Student: What is the target, and where does the binder sit?

Tutor: It is a YCII-related domain-containing protein from Candidatus Marinimicrobia. The binder, a nanobody, covers a mostly helical surface with adjoining loops.

Student: The target sequence is MQKQTFIYQLKPTRPAMVDTPTEAEISVISNHFEYLKNLLDHDQLILAGRTEGAEFGIVIFEANDENAAKTIMEHDPAILNHVMIGELFPYRLALWRRH

The starting nanobody is QVQLQESGGGLVQAGGSLRLSCAASGSLSSLNVVGWYRQAPGKQRELVAVIMGTTTSYADSVKGRFTISRDNAKNTVYLQMDSLRPEDTAVYYCNALKFGRNFGEYWGQGTQVTVSS

The two are predicted to dock like this:
């Protein structure tokens, strides 16, 4: 069964969160990190990160199809609690550094 | 090859409570994330509660009123719904994800919850 690659881009719903997060936002971001780590530990996540200024983050991962990818994105605590807005795309892994 | 089966739905008056159950046919502990979606007529489905390990998360619309929990010994996830409102009326679906090489997404058949004013 072939796995497909997807990306979702994350943007803060409240721009001030970048510098002055509320305690609720800190908790959600902590749960968001735990969720992504779980994806990584089970080889579902390829790469996650954000711009240094936190203008946006990215999550690159594998899923069997677009419906499964959407479900994975929706379960992200940052999406569920509306701390971030996510947008999902099929993604083509073109180049990786291998050493 | 996990099957999920919901139960516990029904008709309840506003302010009342219901507990939904989601029984898994395989080991619940092999599922990475279990959650509850709901879908009202003519609306998109929405995820309302999630449990991953011991960590729980809730949509803002249900925080403080709904509680998700799991009992691995009974292979069951529960959604306790308190202070119900007419806008909670929907079909509720149990959903689970298994990450990794044998990735799986599993859905129950749904159970109707109707909250009358």
């Amino acid at each position: 069964m072939q796995k497909q690659t997807f990306i979702y881009q994350l943007k803060p719903t409240r721009p001030a969160m970048v510098d002055t997060p509320t305690e609720a936002e800190i908790s959600v971001i902590s749960n968001h990190f735990e969720y992504l780590k779980n994806l990584l530990d089970h080889d579902q996540l390829i790469l996650a990160g954000r711009t240094e200024g936190a203008e946006f983050g990215i999550v690159i991962f594998e899923a069997n199809d677009e419906n499964a990818a959407k479900t994975i994105m929706e379960h992200d605590p940052a999406i569920l609690n509306h701390v971030m807005i996510g947008e999902l795309f099929p993604y083509r892994l073109a180049l990786w550094r291998r050493h | 090859q996990v099957q999920l089966q919901e139960s516990g739905g029904g008709l309840v008056q506003a302010g009342g409570s219901l507990r939904l159950s989601c029984a898994a046919s395989g080991s619940l502990s092999s599922l990475n994330v279990v959650g509850w979606y709901r879908q009202a007529p003519g609306k998109q489905r929405e995820l309302v509660a999630v449990i991953m390990g011991t960590t729980t998360s809730y949509a803002d619309s249900v925080k403080g009123r709904f509680t998700i929990s799991r009992d691995n010994a009974k292979n069951t996830v529960y959604l306790q719904m308190d202070s119900l409102r007419p806008e909670d009326t929907a079909v509720y679906y149990c959903n689970a994800l298994k990450f990794g090489r044998n990735f799986g997404e599993y859905w129950g058949q749904g159970t109707q919850v109707t909250v009358s004013s």

How should I read the results?

Tutor: All structures and binding outcomes are computed, and none has been measured. Numbering is sequential along each chain, with no antibody scheme. Every change is in the nanobody, and each step is compared with the parent, the best design so far.

Student: What do N95S, L97Y and F103W do in CDR3?

Tutor: Together they are predicted to bind far worse. In the parent, N95 hydrogen-bonds to target H75, while L97 and F103 pack around target I72. The variant has no reliable pose. Larger rings may crowd the site, but no single change can be blamed.

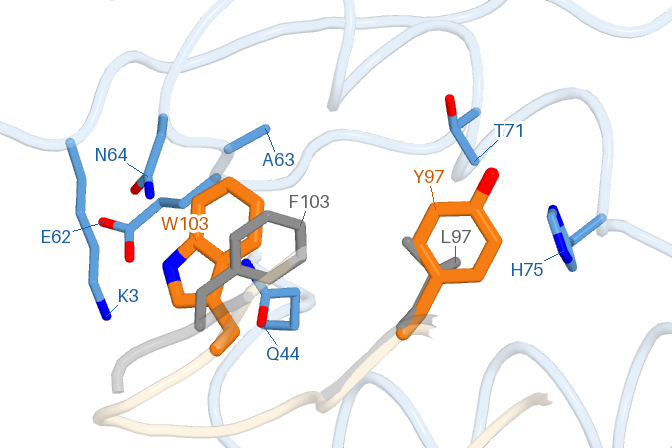
F103W and L97Y overlaid on the parent's pose near target Q44, N64, T71 and H75, with old side chains gray, new ones orange and target residues blue. Dashes in these pictures mark polar contacts in a single prediction; some don't hold up in repeat predictions, and the text doesn't count them.

Student: And V50N, S57Y and Y58R in CDR2?

Tutor: This set is expected to reduce affinity. Y57 gains packing on target L80 and N81, but N50 only grazes H75 and L80, which valine packed against, and R58 loses the backbone hydrogen bond to N81. Nanobody V33 and Y37 lose contacts too, suggesting a wider shift.

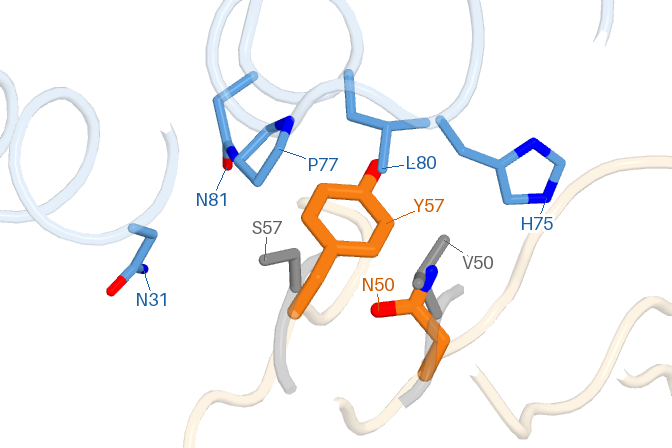
S57Y and V50N beside target H75, L80 and N81.

Student: What about G100T in CDR3?

Tutor: It is predicted to bind much more weakly. Glycine's backbone hydrogen-bonds to target Q44; threonine loses that bond, and contacts elsewhere rearrange. The loop may need a backbone shape that glycine adopts more easily.

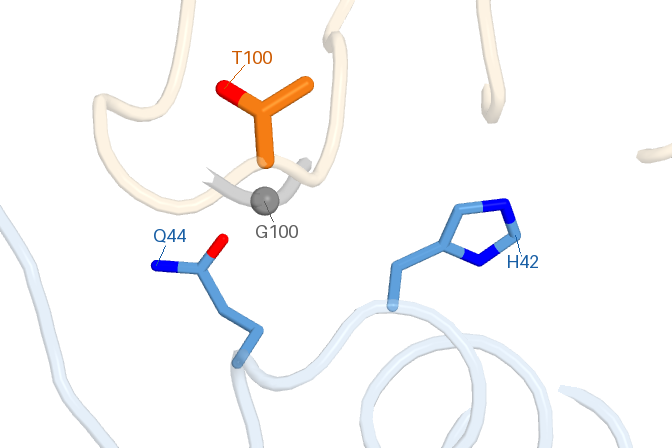
G100T near target H42 and Q44.

Student: How does N95H fare?

Tutor: The prediction is weaker binding. Histidine loses asparagine's hydrogen bond to target H75, and nanobody Y37 loses its bond to E74. The ring probably fits poorly where the smaller amide sat.

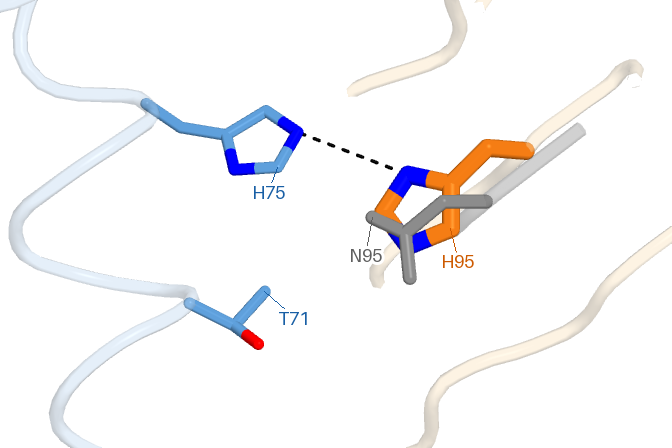
N95H beside target T71 and H75.

Student: And F103I?

Tutor: It is predicted to bind worse. Isoleucine keeps target Q44 and N64, adding K3 and a backbone hydrogen bond to N64, but gives up A68 and I72. Phenylalanine's reach onto that nonpolar patch seems more valuable.

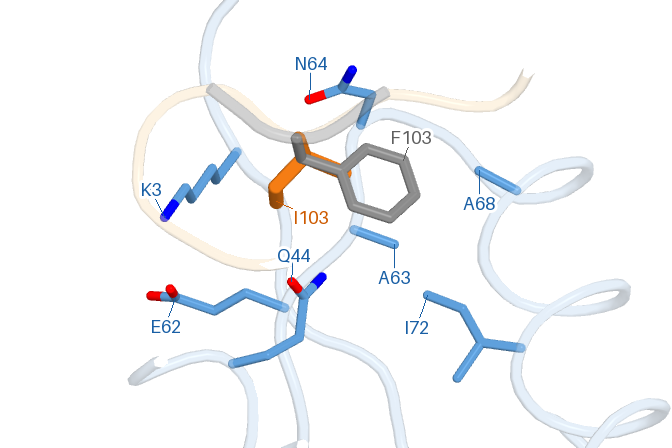
F103I among target K3, Q44, N64, A68 and I72.

Student: What happens with E105V, toward the end of CDR3?

Tutor: That change is expected to enhance affinity and is carried forward. Glutamate hydrogen-bonded to target T71 and packed on it; valine packs on both T71 and A68, while nanobody F103 gains A63. These small, methyl-bearing target residues plausibly prefer a nonpolar neighbor to a charge.

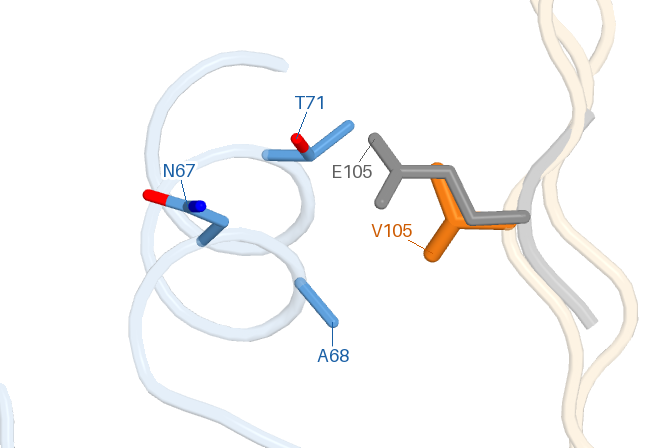
E105V beside target A68 and T71.

Student: What about V34L in CDR1, with T55I and S57T in CDR2?

Tutor: The trio is predicted to bind more tightly, so all three join the parent. I55 trades threonine's hydrogen bond to target E34 for packing on E34, and also rests against N31. T57 packs on P77 and L80, which serine only brushed. Position 34 makes no lasting target contact either way. Added nonpolar contact may explain the gain, but the credit cannot be divided.

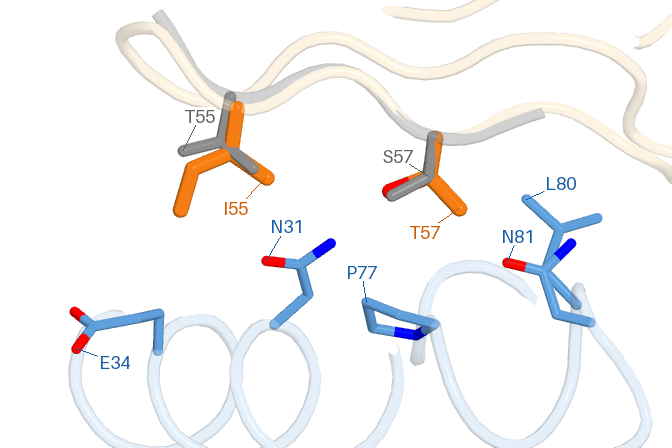
S57T and T55I near target N31, E34, P77 and L80.

Student: And F99W, G100W and F103T in CDR3?

Tutor: They are expected to reduce affinity sharply. The parent's F99 packs on target N38, L39, H42 and Q44, G100 makes backbone hydrogen bonds alongside, and F103 covers the patch around I72. No dependable pose emerges, perhaps because these neighboring supports are all disturbed at once.

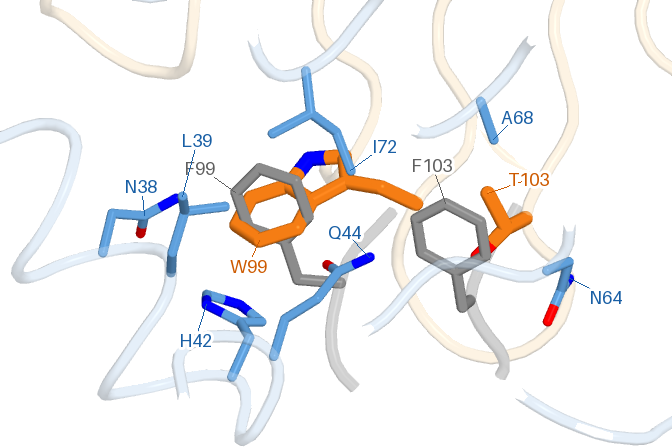
F103T and F99W near target L39, H42, Q44 and I72.

Student: How about N95Q, F99R and V105L in the same loop?

Tutor: Predicted binding is far worse. The changes lengthen the partner of target H75, put a charge where a ring covered L39, and enlarge the residue against A68 and T71. Any could matter, and the pose is too uncertain to say which.

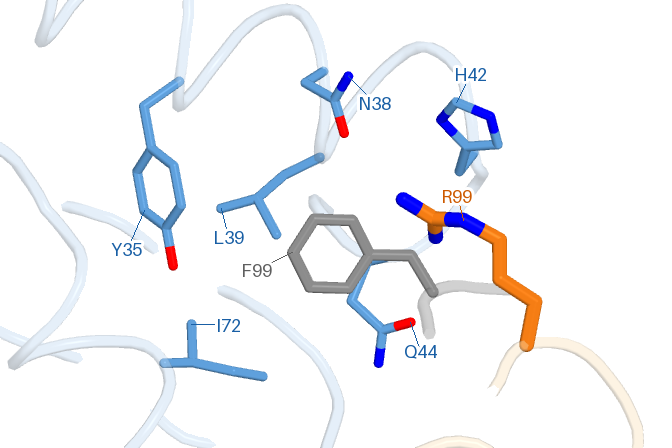
F99R overlaid on the parent's pose near target N38, L39, H42 and Q44.

Student: What does V105E do?

Tutor: This reversal is predicted to bind much more weakly. Glutamate hardly reaches target T71 and loses valine's packing on A68, while nanobody Y37 and L47 stop packing on H75. That supports a nonpolar preference at 105.

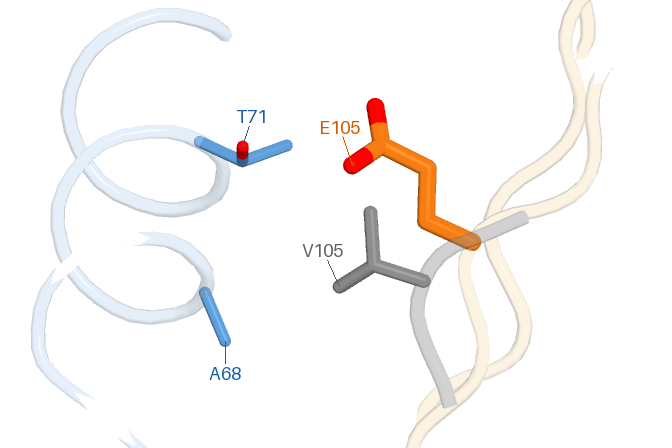
V105E near target A68 and T71.

Student: And V50L in CDR2?

Tutor: A large drop in affinity is expected. Leucine keeps valine's packing on target H75 and adds L80, so the contacts do not explain the loss.

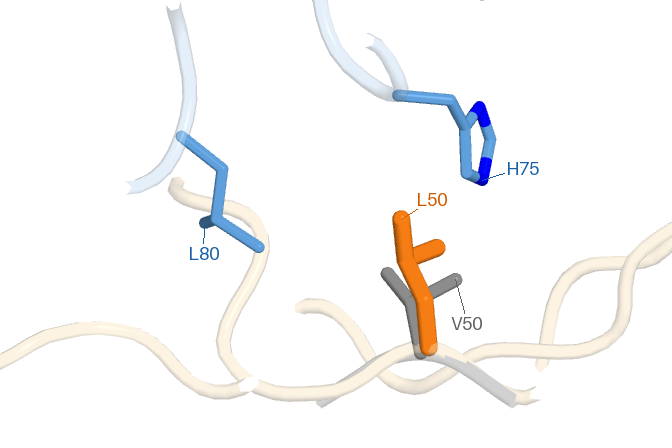
V50L beside target H75 and L80.

Student: What about Y58F?

Tutor: It is predicted to bind about as well, and the parent keeps tyrosine. The hydrogen bond to target N81 comes from the backbone and survives, so the hydroxyl seems dispensable.

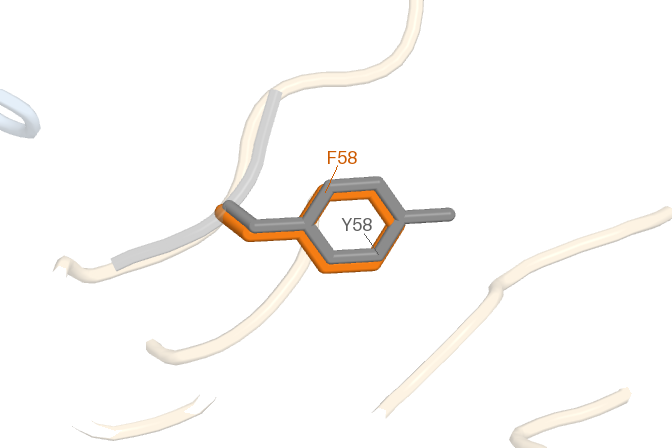
Y58F, with no target residue close enough to be drawn.

Student: How does V50N fare alone?

Tutor: It is predicted to bind better and joins the parent. Valine packed on target H75, whereas asparagine hydrogen-bonds to its side chain and backbone. Nanobody L97 also gains packing on I72, though N32 and G100 each give up some contact. A short amide seems to suit this spot. Its earlier appearance came with other changes and a different parent, and lacked these bonds.

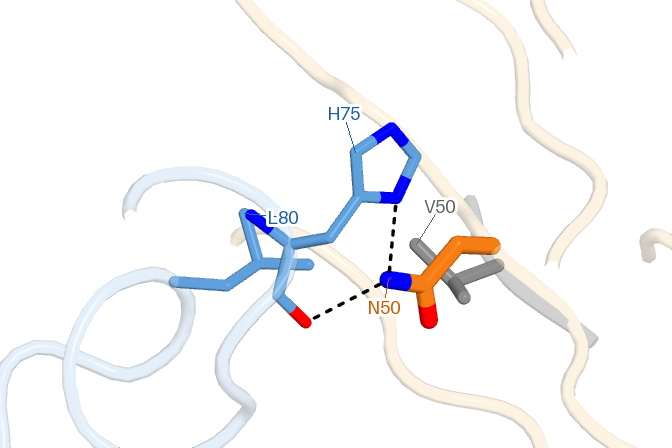
V50N beside target H75 and L80.

Student: And T57M in CDR2, with N95S and F103L in CDR3?

Tutor: These are expected to reduce affinity. M57 trades target L80 for N31, and S95 loses the hydrogen bond to H75, probably being too short. L103 gains a backbone bond to N64 but no longer packs on N64 or A68. Their separate effects are unknown.

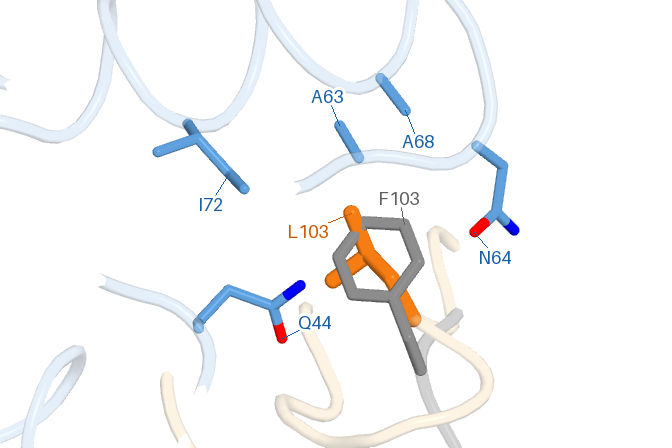
F103L among target Q44, A63, N64, A68 and I72.

Student: What about G35L, at the end of CDR1?

Tutor: The variant is predicted to bind far worse, with no credible pose. Glycine only skims target H75, so its value may lie in leaving room that leucine would fill.

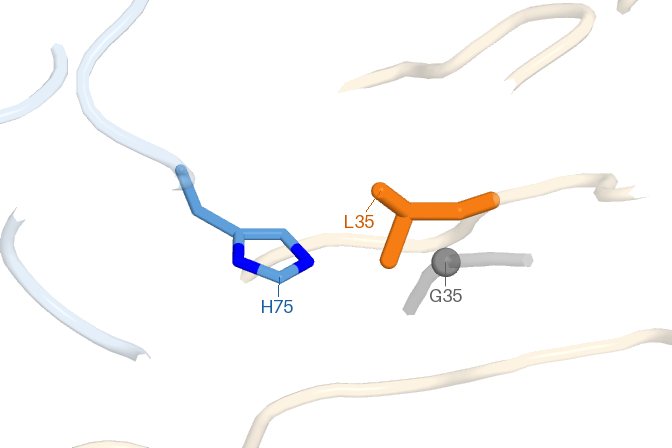
G35L near target H75.

Student: And V33A in CDR1, with L97G and F103H in CDR3?

Tutor: Together they are predicted to bind much more weakly. A33 mostly withdraws from target H75, and G97 loses leucine's packing on T71, I72 and H75. H103 hydrogen-bonds to N64 but leaves A63, A68 and I72. The new polar contacts apparently cannot replace so much packing.

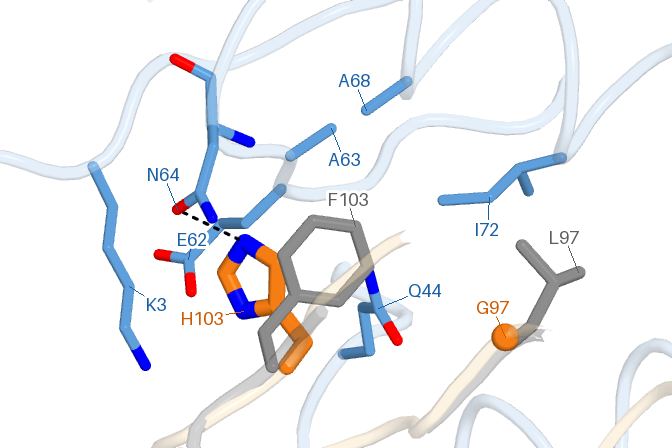
F103H and L97G near target Q44, N64, A68 and I72.

Student: What does N50K do?

Tutor: It is expected to reduce affinity greatly, and no trustworthy pose remains. Long, charged lysine probably cannot reproduce asparagine's close hydrogen bonding to target H75.

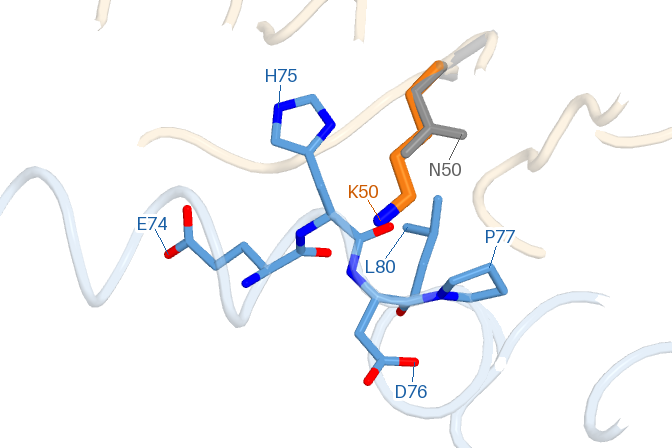
N50K overlaid on the parent's pose near target E74, H75 and L80.

Student: Which design comes out best overall?

Tutor: The one carrying V34L, V50N, T55I, S57T and E105V. It is predicted to bind far better than the start, with a confidently modelled interface.

Its sequence is QVQLQESGGGLVQAGGSLRLSCAASGSLSSLNVLGWYRQAPGKQRELVANIMGTITTYADSVKGRFTISRDNAKNTVYLQMDSLRPEDTAVYYCNALKFGRNFGVYWGQGTQVTVSS

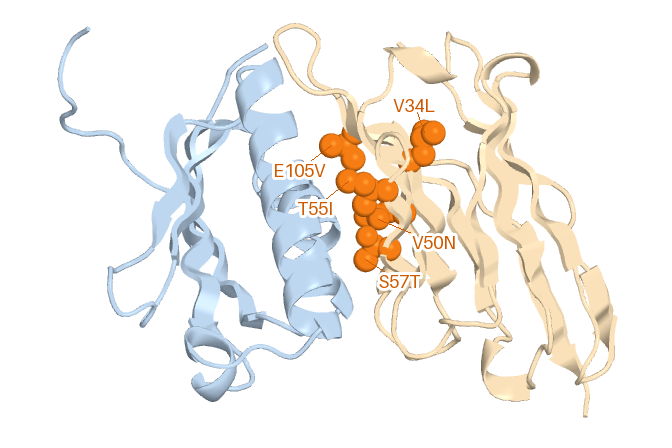
The whole final complex, with the target pale blue, the nanobody pale orange and side chains that differ from the start as orange spheres.

Student: So what does this target want from a binder?

Tutor: The predictions favor enclosing target H75 with short amides at nanobody positions 50 and 95, packing from V33, Y37, L47 and L97, and glycine at 35, presumably for room. Framework Y37 also hydrogen-bonds to target E74.

In CDR3, they favor F99 against target L39 and H42, glycine at 100 for backbone hydrogen bonds, F103 reaching A68 and I72, and a compact nonpolar residue at 105. In CDR2, M52 packs on target E34, Y35 and N38, I55 and T57 add packing as part of a favorable set, and 58 accepts tyrosine or phenylalanine.

They disfavor larger side chains at 35, 50, 95 and 100, glutamate at 105, and giving up the phenyl ring at 103, even in exchange for new hydrogen bonds.